Student: What is the target, and where does the antibody sit on it?

Tutor: It is a protein from Mesotoga annotated as S23 ribosomal protein, possibly a single domain of it. The site spans helices and adjoining loops, mixing acidic and hydrophobic side chains. Every structure and outcome here is a computed prediction, with no assay behind it.

Student: The target sequence is: MGKSFAKDVYELTSFFPSDEKFGLVAQLRRAAVSVVSNIAEGAGKKHKKDFDHFLYLARGSLNETVAQLEISFEFGYMNRDRLDHIEMKAESINKML

The starting antibody Fv is: VH: QVQLVESGGGLVKPGGSLRLSCAASGFTFSTAQMNWVRQAPGKGLEWVGRILNKGLNYTTDHAAPVKGRFAISRDDSENTLYLQMNSLKTEDTAVYYCTTKLLRYSGGGYYIENVWGQGTMVTVSS VL: DIQMTQSPSSLSASVGDRVTITCRAGQSVRRLLNWYQQKPGKAPKLLIYAGKILQSGVPSRFSGSGSGTDFTLTISSLQREDFATYYCQQVYNGRSFGGGTKVEIK

Folding the sequences together gives this model.
Amino acid sequence: MGKSFAKDVYELTSFFPSDEKFGLVAQLRRAAVSVVSNIAEGAGKKHKKDFDHFLYLARGSLNETVAQLEISFEFGYMNRDRLDHIEMKAESINKML
Amino acid sequence: QVQLVESGGGLVKPGGSLRLSCAASGFTFSTAQMNWVRQAPGKGLEWVGRILNKGLNYTTDHAAPVKGRFAISRDDSENTLYLQMNSLKTEDTAVYYCTTKLLRYSGGGYYIENVWGQGTMVTVSS
Amino acid sequence: DIQMTQSPSSLSASVGDRVTITCRAGQSVRRLLNWYQQKPGKAPKLLIYAGKILQSGVPSRFSGSGSGTDFTLTISSLQREDFATYYCQQVYNGRSFGGGTKVEIK
């Protein structure tokens, strides 16, 4: 689920204006990858408190990614159908955390 | 300097047509989402419609009261936004603004520049 | 079109007062809500976007809260320059405005 989310963010941001390559695109991609990385790191832990720590970090990265996607939508870099789809994936991930 | 300048307003009879233009300068017009907003004298703001950039196929969206009567287009080579108004009604009387939001990067962060034109007056009266 | 119900339509207040303006959407607009200030003869000025993020250069006495359908703009200590009309605008589906709130000097 997290890998699919990050892939969607990469595909979506590939259509953003080139002026955003080192700004919003870079920030979105970093945040999306961080979600996947923290879930994977947590899943490898034996102890509950270590597991919970990485889930907390994953939730933070997810919230950051969603906020930046909503800003991208408001500026007209993506349409509503794309926003609804990717936010539905984000909500599914959030419920699993 | 970022600027939007509307033109083409005037007096027109009910049932008539009018085309508004919005000249843009000081920013990359071709990547911006552009909006039309109107305000009747002494009344509130009303969104008219929006056009997306080429990457989103210039998709348009309109408020219900104008759907089917108004059409939004743009010419990226001329940095110009258009509003074609057909079948005009007295309730279409308003100042018409073009507006956009631009994402700006400065000092390692970003900020928003919200740009409005001065408006052009459209009066629909017999 | 998403109906935006803004209240009150007008209010009278004194300098230093705390002012609260509400905006209700007919359906969820997520956090995709803007607040604008408009003075007579001027274009609107963006105050808050994404429900609660303060626009650059806007005084910290302005704050926004809410998500989904219910949103609030608060001015913690009203100043003379804050007498204006305020509008909410959702930008989730269409970009409809609320009816406006005129803030007048008492």
């Amino acid at each position: 689920m997290g890998k699919s989310f990050a892939k969607d963010v990469y595909e979506l941001t590939s259509f953003f204006p080139s002026d955003e390559k080192f700004g919003l695109v870079a920030q979105l991609r970093r945040a999306a990858v961080s979600v996947v990385s923290n879930i994977a790191e947590g899943a490898g832990k034996k102890h509950k408190k270590d597991f919970d720590h990485f889930l907390y970090l994953a939730r933070g990265s997810l919230n950051e990614t969603v906020a930046q996607l909503e800003i991208s939508f408001e500026f007209g870099y993506m349409n509503r159908d794309r926003l609804d789809h990717i936010e539905m994936k984000a909500e599914s991930i959030n419920k699993m955390l | 300097q970022v600027q939007l300048v509307e033109s083409g307003g005037g007096l027109v009879k009910p049932g008539g047509s009018l085309r508004l233009s919005c000249a843009a300068s000081g920013f990359t017009f071709s990547t911006a989402q552009m909006n039309w907003v109107r305000q009747a004298p002494g009344k509130g703001l009303e969104w008219v419609g929006r056009i997306l950039n080429k990457g989103l196929n210039y998709t348009t969206d309109h408020a219900a009261p104008v759907k089917g009567r108004f059409a939004i287009s743009r010419d990226d080579s001329e940095n110009t936004l258009y509003l074609q108004m057909n079948s005009l009604k007295t309730e279409d009387t308003a100042v018409y603004y073009c507006t956009t939001k631009l994402l700006r990067y400065s000092g390692g962060g970003y900020y928003i520049e919200n740009v409005w034109g001065q408006g052009t007056m459209v009066t629909v009266s017999s | 079109d998403i109906q935006m119900t803004q209240s009150p339509s007008s209010l009278s207040a004194s300098v230093g007062d705390r002012v609260t303006i509400t905006c209700r959407a007919g359906q969820s607009v997520r956090r995709l809500l803007n607040w604008y200030q408009q003075k007579p003869g001027k274009a609107p000025k963006l105050l808050i976007y994404a429900g609660k993020i303060l626009q650059s250069g806007v005084p910290s006495r302005f704050s926004g809260s809410g998500s989904g359908t219910d949103f609030t703009l608060t001015i913690s200590s009203l100043q003379r320059e804050d007498f204006a009309t305020y509008y909410c605008q959702q930008v989730y589906n269409g970009r409809s405005f609320g009816g406006g709130t005129k803030v007048e000097i008492k």

Tutor: Numbering runs sequentially along each chain. Antibody residues carry HC for heavy chain or LC for light chain, and unprefixed residues are the target's. The reference is the best design so far, initially the starting Fv.

Student: Would the LC N93->F variant be preferred over the reference?

Tutor: No, neither is predicted to bind better. In CDR-L3, phenylalanine gives up the hydrogen bond to R80 but still lies against it. Small gains around CDR-H3 may compensate.

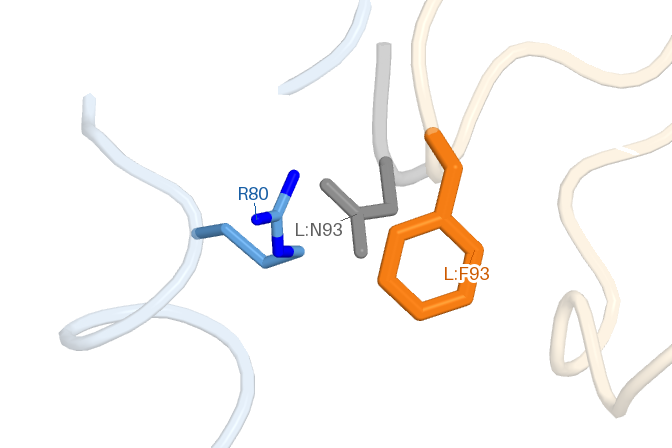
LC N93->F beside R80, with the old side chain gray, the new one orange and target residues blue. Dashes in these pictures mark polar contacts in a single prediction; the text counts only contacts that most of the models share.

Student: Does HC L56->I/HC K101->L/LC R31->K improve complementarity?

Tutor: No, predicted binding is about unchanged. HC I56 in CDR-H2 keeps Y77 and M78. HC L101 in CDR-H3 still touches E74 and F75 but cannot form the E74 salt bridge, and LC K31 in CDR-L1 loses the one to E70. These charge pairs appear expendable in this combination.

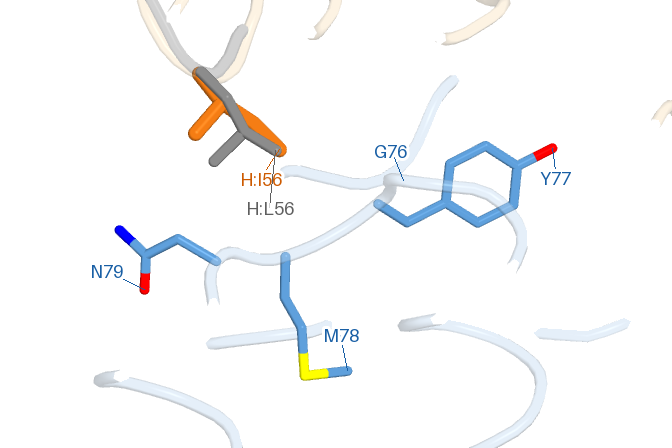
HC L56->I with G76, Y77, M78 and N79.

Student: Does binding rise after HC L103->F?

Tutor: No, it stays flat in the prediction. This CDR-H3 leucine rests on L24 and F75, and the ring also reaches E20, I71 and Y77. The wider contact brings no evident benefit.

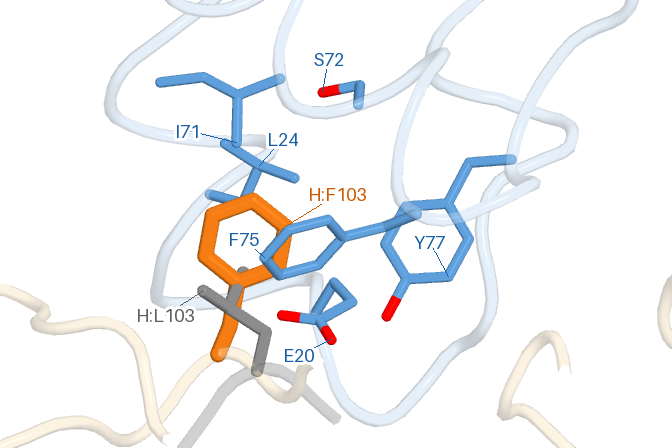
HC L103->F among E20, L24, I71, F75 and Y77.

Student: Should I prioritize HC T31->S/LC A50->I?

Tutor: Yes, predicted binding rises, making this the reference. HC S31 in CDR-H1 keeps P17 and adds a hydrogen bond to D19. In CDR-L2, isoleucine reaches E70 and I71, where alanine had no steady contact. Either replacement could be responsible.

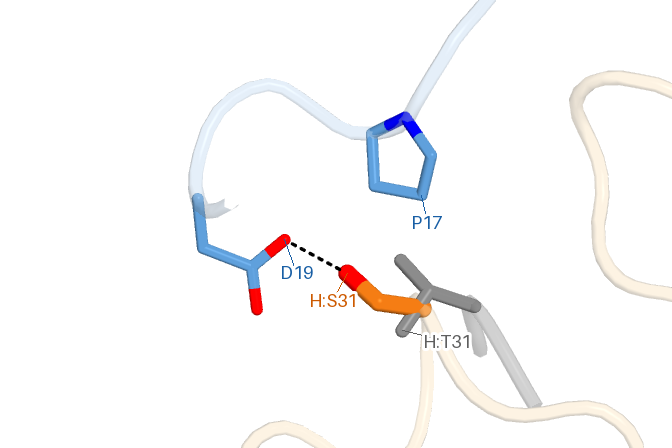
HC T31->S near P17 and D19.

Student: Suppose I introduce HC S31->E/HC I112->K/LC R31->L. What happens?

Tutor: Predicted binding drops sharply. HC E31 puts a negative charge beside D19 where a hydrogen bond was. HC K112 in CDR-H3 sets a charge against F75, and LC L31 trades the E70 salt bridge for packing and a backbone hydrogen bond. HC Y105 also loses its hydrogen bonds. Repulsion is a plausible contributor, though not isolated.

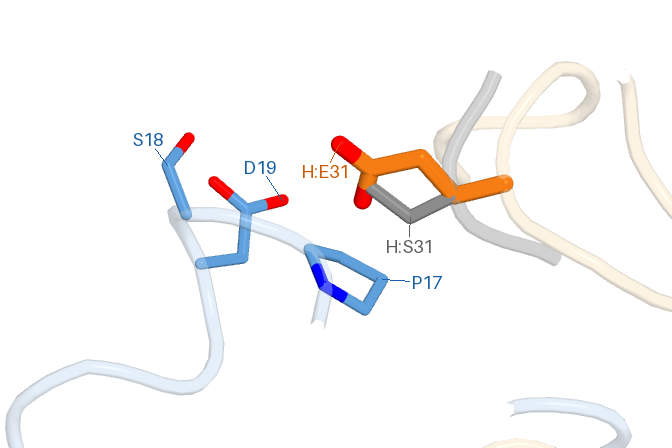
HC S31->E near P17, S18 and D19.

Student: What do you predict for HC N53->D/LC Y92->L/LC R95->T?

Tutor: Probably weaker engagement. HC residue 53 is peripheral either way. In CDR-L3, LC L92 keeps R80 but lacks the hydroxyl that bonded to D84, and LC T95 loses arginine's hydrogen bond to the E74 backbone. LC N93 also leaves R80, so a loosened loop may explain it.

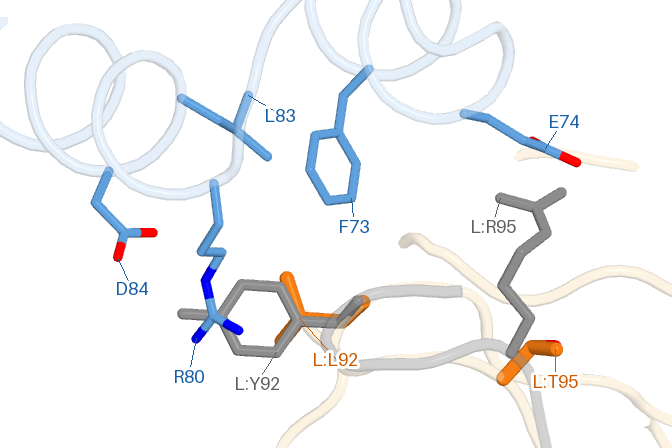
LC Y92->L/LC R95->T with F73, E74, R80, L83 and D84.

Student: Would HC L103->V be preferred over the reference?

Tutor: No, they are predicted to bind about equally. The shorter valine keeps F75 and lets go of L24, suggesting that contact matters little.

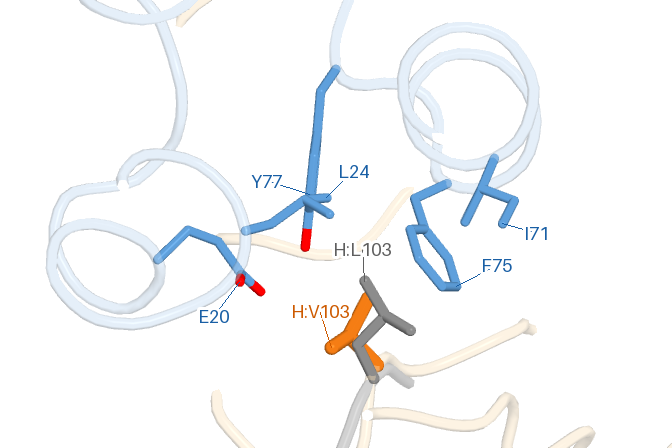
HC L103->V with L24, I71 and F75.

Student: Does LC Y92->P give a better fit?

Tutor: No, modelled binding becomes far worse. Tyrosine lay against R80 and D84 and hydrogen-bonded to D84, whereas proline only grazes F73 and R80. LC N93 again loses R80. This replacement alone does the damage, perhaps by both removing the phenol ring and constraining the loop's backbone.

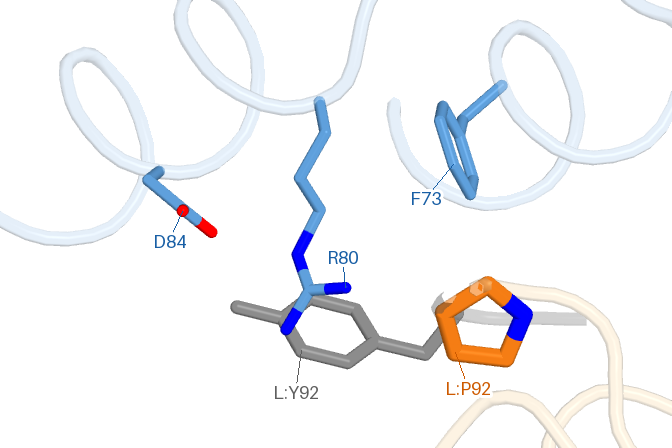
LC Y92->P near F73, R80 and D84.

Student: Is there a rise in binding after HC L103->A/LC R30->S?

Tutor: No, the prediction stays level. HC A103 still touches F75, though not L24. LC S30 in CDR-L1 gives up the salt bridges to D84 and E87. Neither long side chain seems essential.

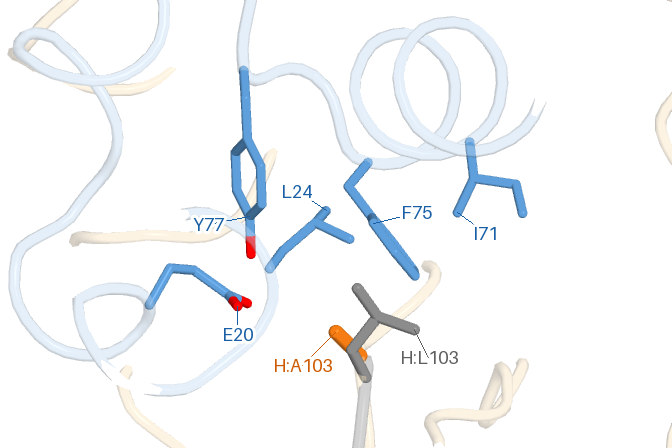
HC L103->A with L24, I71 and F75.

Student: Does HC S31->K/HC Y105->S/LC N93->G deserve priority?

Tutor: No, predicted binding falls steeply. HC Y105 in CDR-H3 covered E20, G23 and L24, with hydrogen bonds to E20 and the L24 backbone; serine holds none of this. HC K31 touches D19 without a salt bridge or hydrogen bond, and LC G93 scarcely meets R80. The losses may add up.

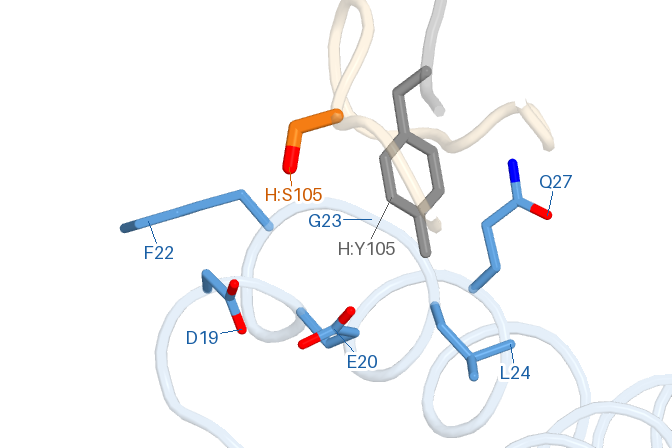
HC Y105->S with D19, E20, G23, L24 and Q27.

Student: What happens if I introduce LC R30->K?

Tutor: Predicted binding stays put. Lysine preserves the positive charge and the salt bridges to D84 and E87.

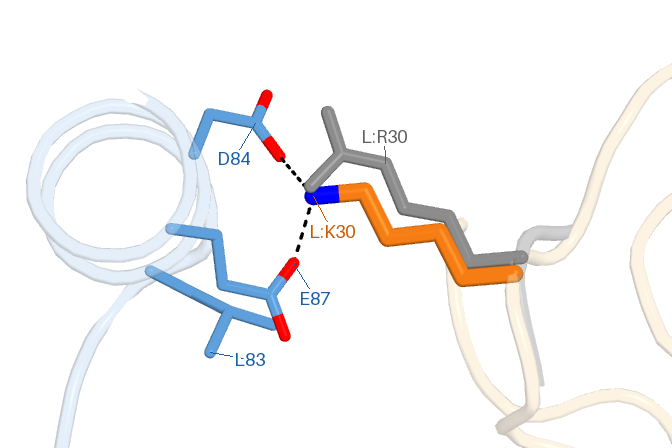
LC R30->K near L83, D84 and E87.

Student: What follows from HC Y105->S/LC N34->Y?

Tutor: Probably weaker engagement. HC S105 again loses hold of E20, G23 and L24. LC Y34 in CDR-L1 keeps the hydrogen bond to E74 and adds packing there. I suspect the missing HC tyrosine, although the bulkier LC residue could contribute.

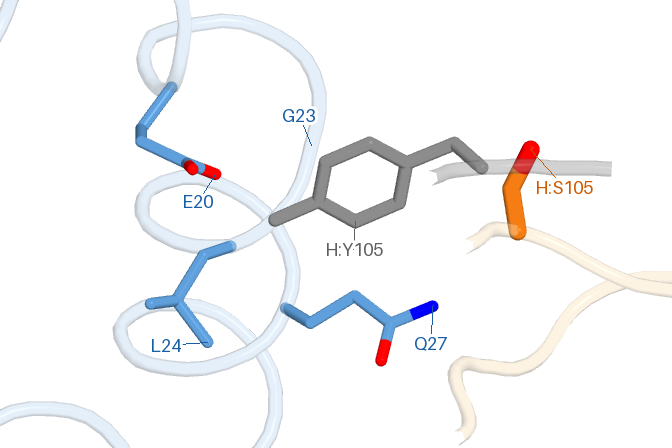
HC Y105->S with E20, G23, L24 and Q27.

Student: Would HC Y105->H/HC G108->N/LC Y92->A be preferred?

Tutor: No, the reference is predicted to bind better. HC H105 retains the E20 hydrogen bond and G23 but loses L24. HC N108 makes no steady contact where glycine brushed Q27. LC A92 manages only a backbone hydrogen bond to R80, and LC N93 detaches again. Shrinking either tyrosine could account for the decline.

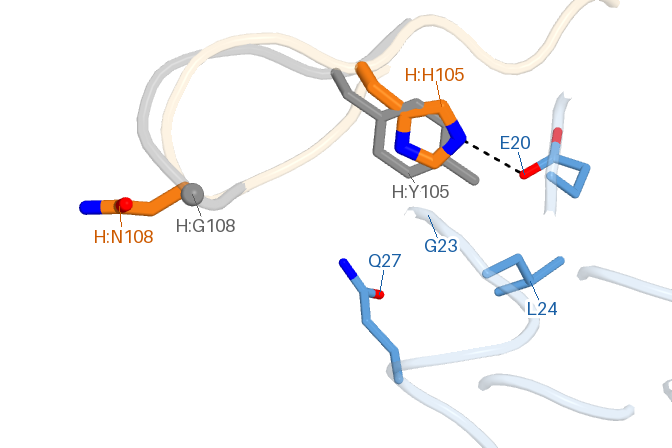
HC Y105->H/HC G108->N with E20, G23, L24 and Q27.

Student: Does HC Q33->E/LC N34->R improve complementarity?

Tutor: No, predicted binding worsens. HC Q33 in CDR-H1 hydrogen-bonded to the E74 backbone and lay against F75 and G76; glutamate lacks that amide donor and hardly touches them. LC R34 gains a salt bridge to E74, but HC K101 loses its own, so the charge pair may merely change hands.

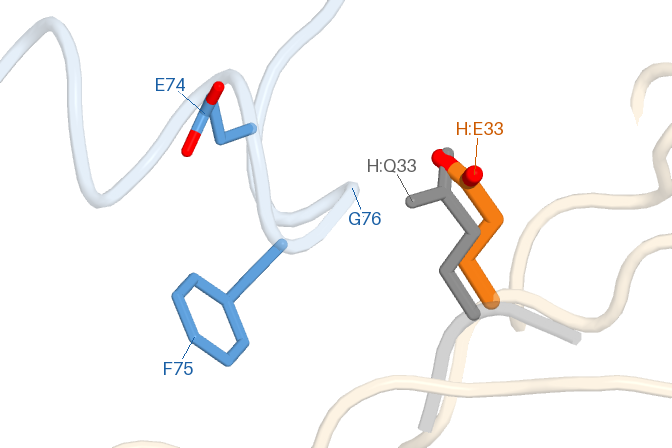
HC Q33->E near E74, F75 and G76.

Student: Does binding rise after HC L56->M/HC Y110->R/HC I112->E?

Tutor: Yes, it is predicted to, and this candidate becomes the reference. Flexible HC M56 keeps Y77 and M78 and extends to F15. HC R110 in CDR-H3 exchanges packing on Q27 and I71 for hydrogen bonds to Q27 and Q68. HC E112 still lies against F75. HC Y105 loses L24, so that contact seems dispensable. No replacement can be credited individually.

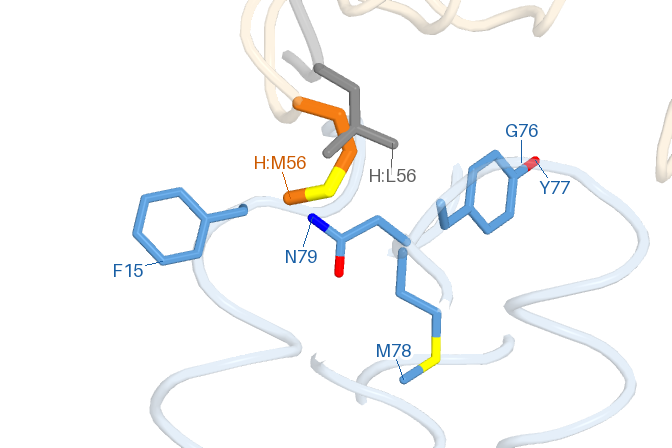
HC L56->M with F15, Y77, M78 and N79.

Student: Should I prioritize HC N53->S/HC L103->I?

Tutor: No, computed binding falls. HC S53 loses asparagine's faint contacts with P17, G76 and Y77, and HC I103 keeps only F75, as tolerated replacements there did. These contacts explain little. The cost may be indirect, since HC S31 loses its D19 hydrogen bond and HC M56 leaves F15.

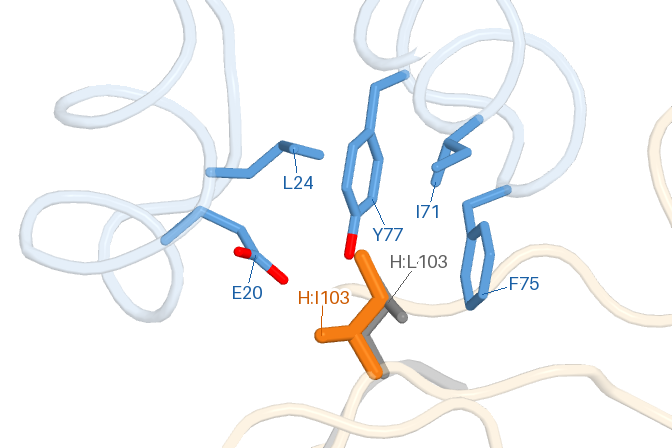
HC L103->I with L24, I71 and F75.

Student: Suppose I introduce LC L32->F. What happens?

Tutor: Predicted binding increases, giving a new reference. This CDR-L1 leucine touched F73, while phenylalanine spans E70, F73 and L83. The broader ring probably covers this partly hydrophobic patch better.

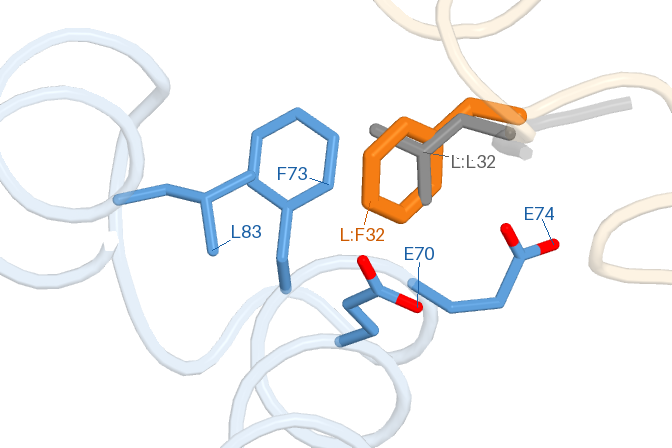
LC L32->F among E70, F73, E74 and L83.

Student: What do you predict for LC R30->F?

Tutor: Probably no change in engagement. The salt bridges to D84 and E87 vanish, and the ring finds no steady partner. Perhaps those charge pairs barely repay the cost of shedding water.

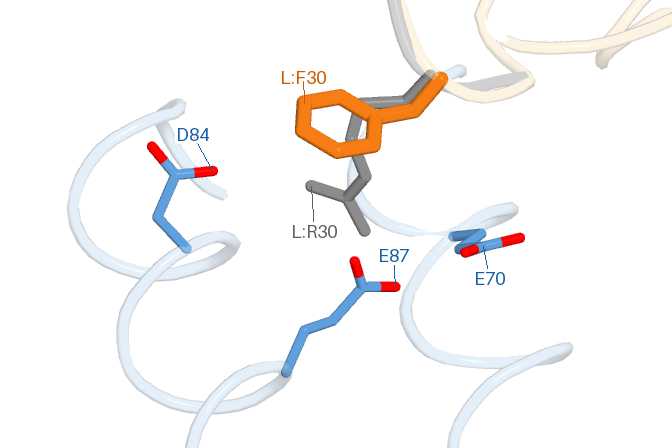
LC R30->F near E70, D84 and E87.

Student: Which design is best overall?

Tutor: The one carrying HC T31->S/HC L56->M/HC Y110->R/HC I112->E/LC A50->I/LC L32->F. It is predicted to bind far better than the start, with a confidently modelled interface.

Its sequence is: VH: QVQLVESGGGLVKPGGSLRLSCAASGFTFSSAQMNWVRQAPGKGLEWVGRILNKGMNYTTDHAAPVKGRFAISRDDSENTLYLQMNSLKTEDTAVYYCTTKLLRYSGGGRYEENVWGQGTMVTVSS VL: DIQMTQSPSSLSASVGDRVTITCRAGQSVRRFLNWYQQKPGKAPKLLIYIGKILQSGVPSRFSGSGSGTDFTLTISSLQREDFATYYCQQVYNGRSFGGGTKVEIK

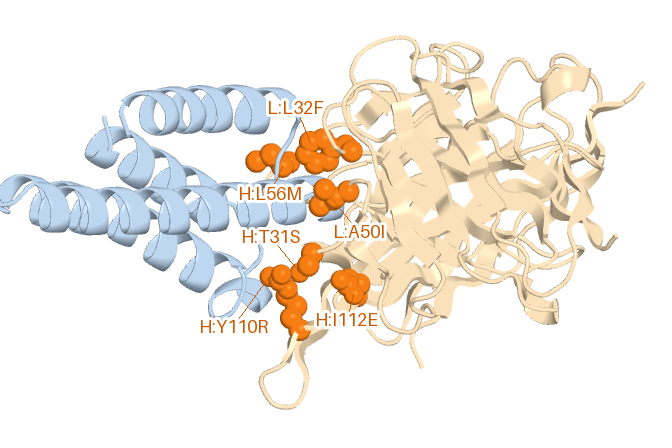
The final complex, with the target pale blue, the binder pale orange and side chains that differ from the start as orange spheres.

Student: What does this target want from a binder?

Tutor: The clearest predictions favor phenylalanine at LC 32, over F73 and L83, and keeping tyrosine at LC 92, against R80 and D84. On evidence from combined replacements, they also favor tyrosine at HC 105 for E20 and G23, a small hydrogen-bonding residue at HC 31 for D19, and hydrophobic reach at LC 50 for I71 and HC 56 for F15, Y77 and M78. Arginine at HC 110 suits Q27 and Q68, glutamate is accommodated at HC 112, and neutral amides at HC 33 and LC 34 are worth keeping near E74.

The predictions disfavor proline at LC 92 and, less certainly, shrinking either tyrosine, placing acids at HC 31 or HC 33, or replacing HC N53. They show little preference at LC 30, and no reward for extra bulk at HC 103 or LC 93.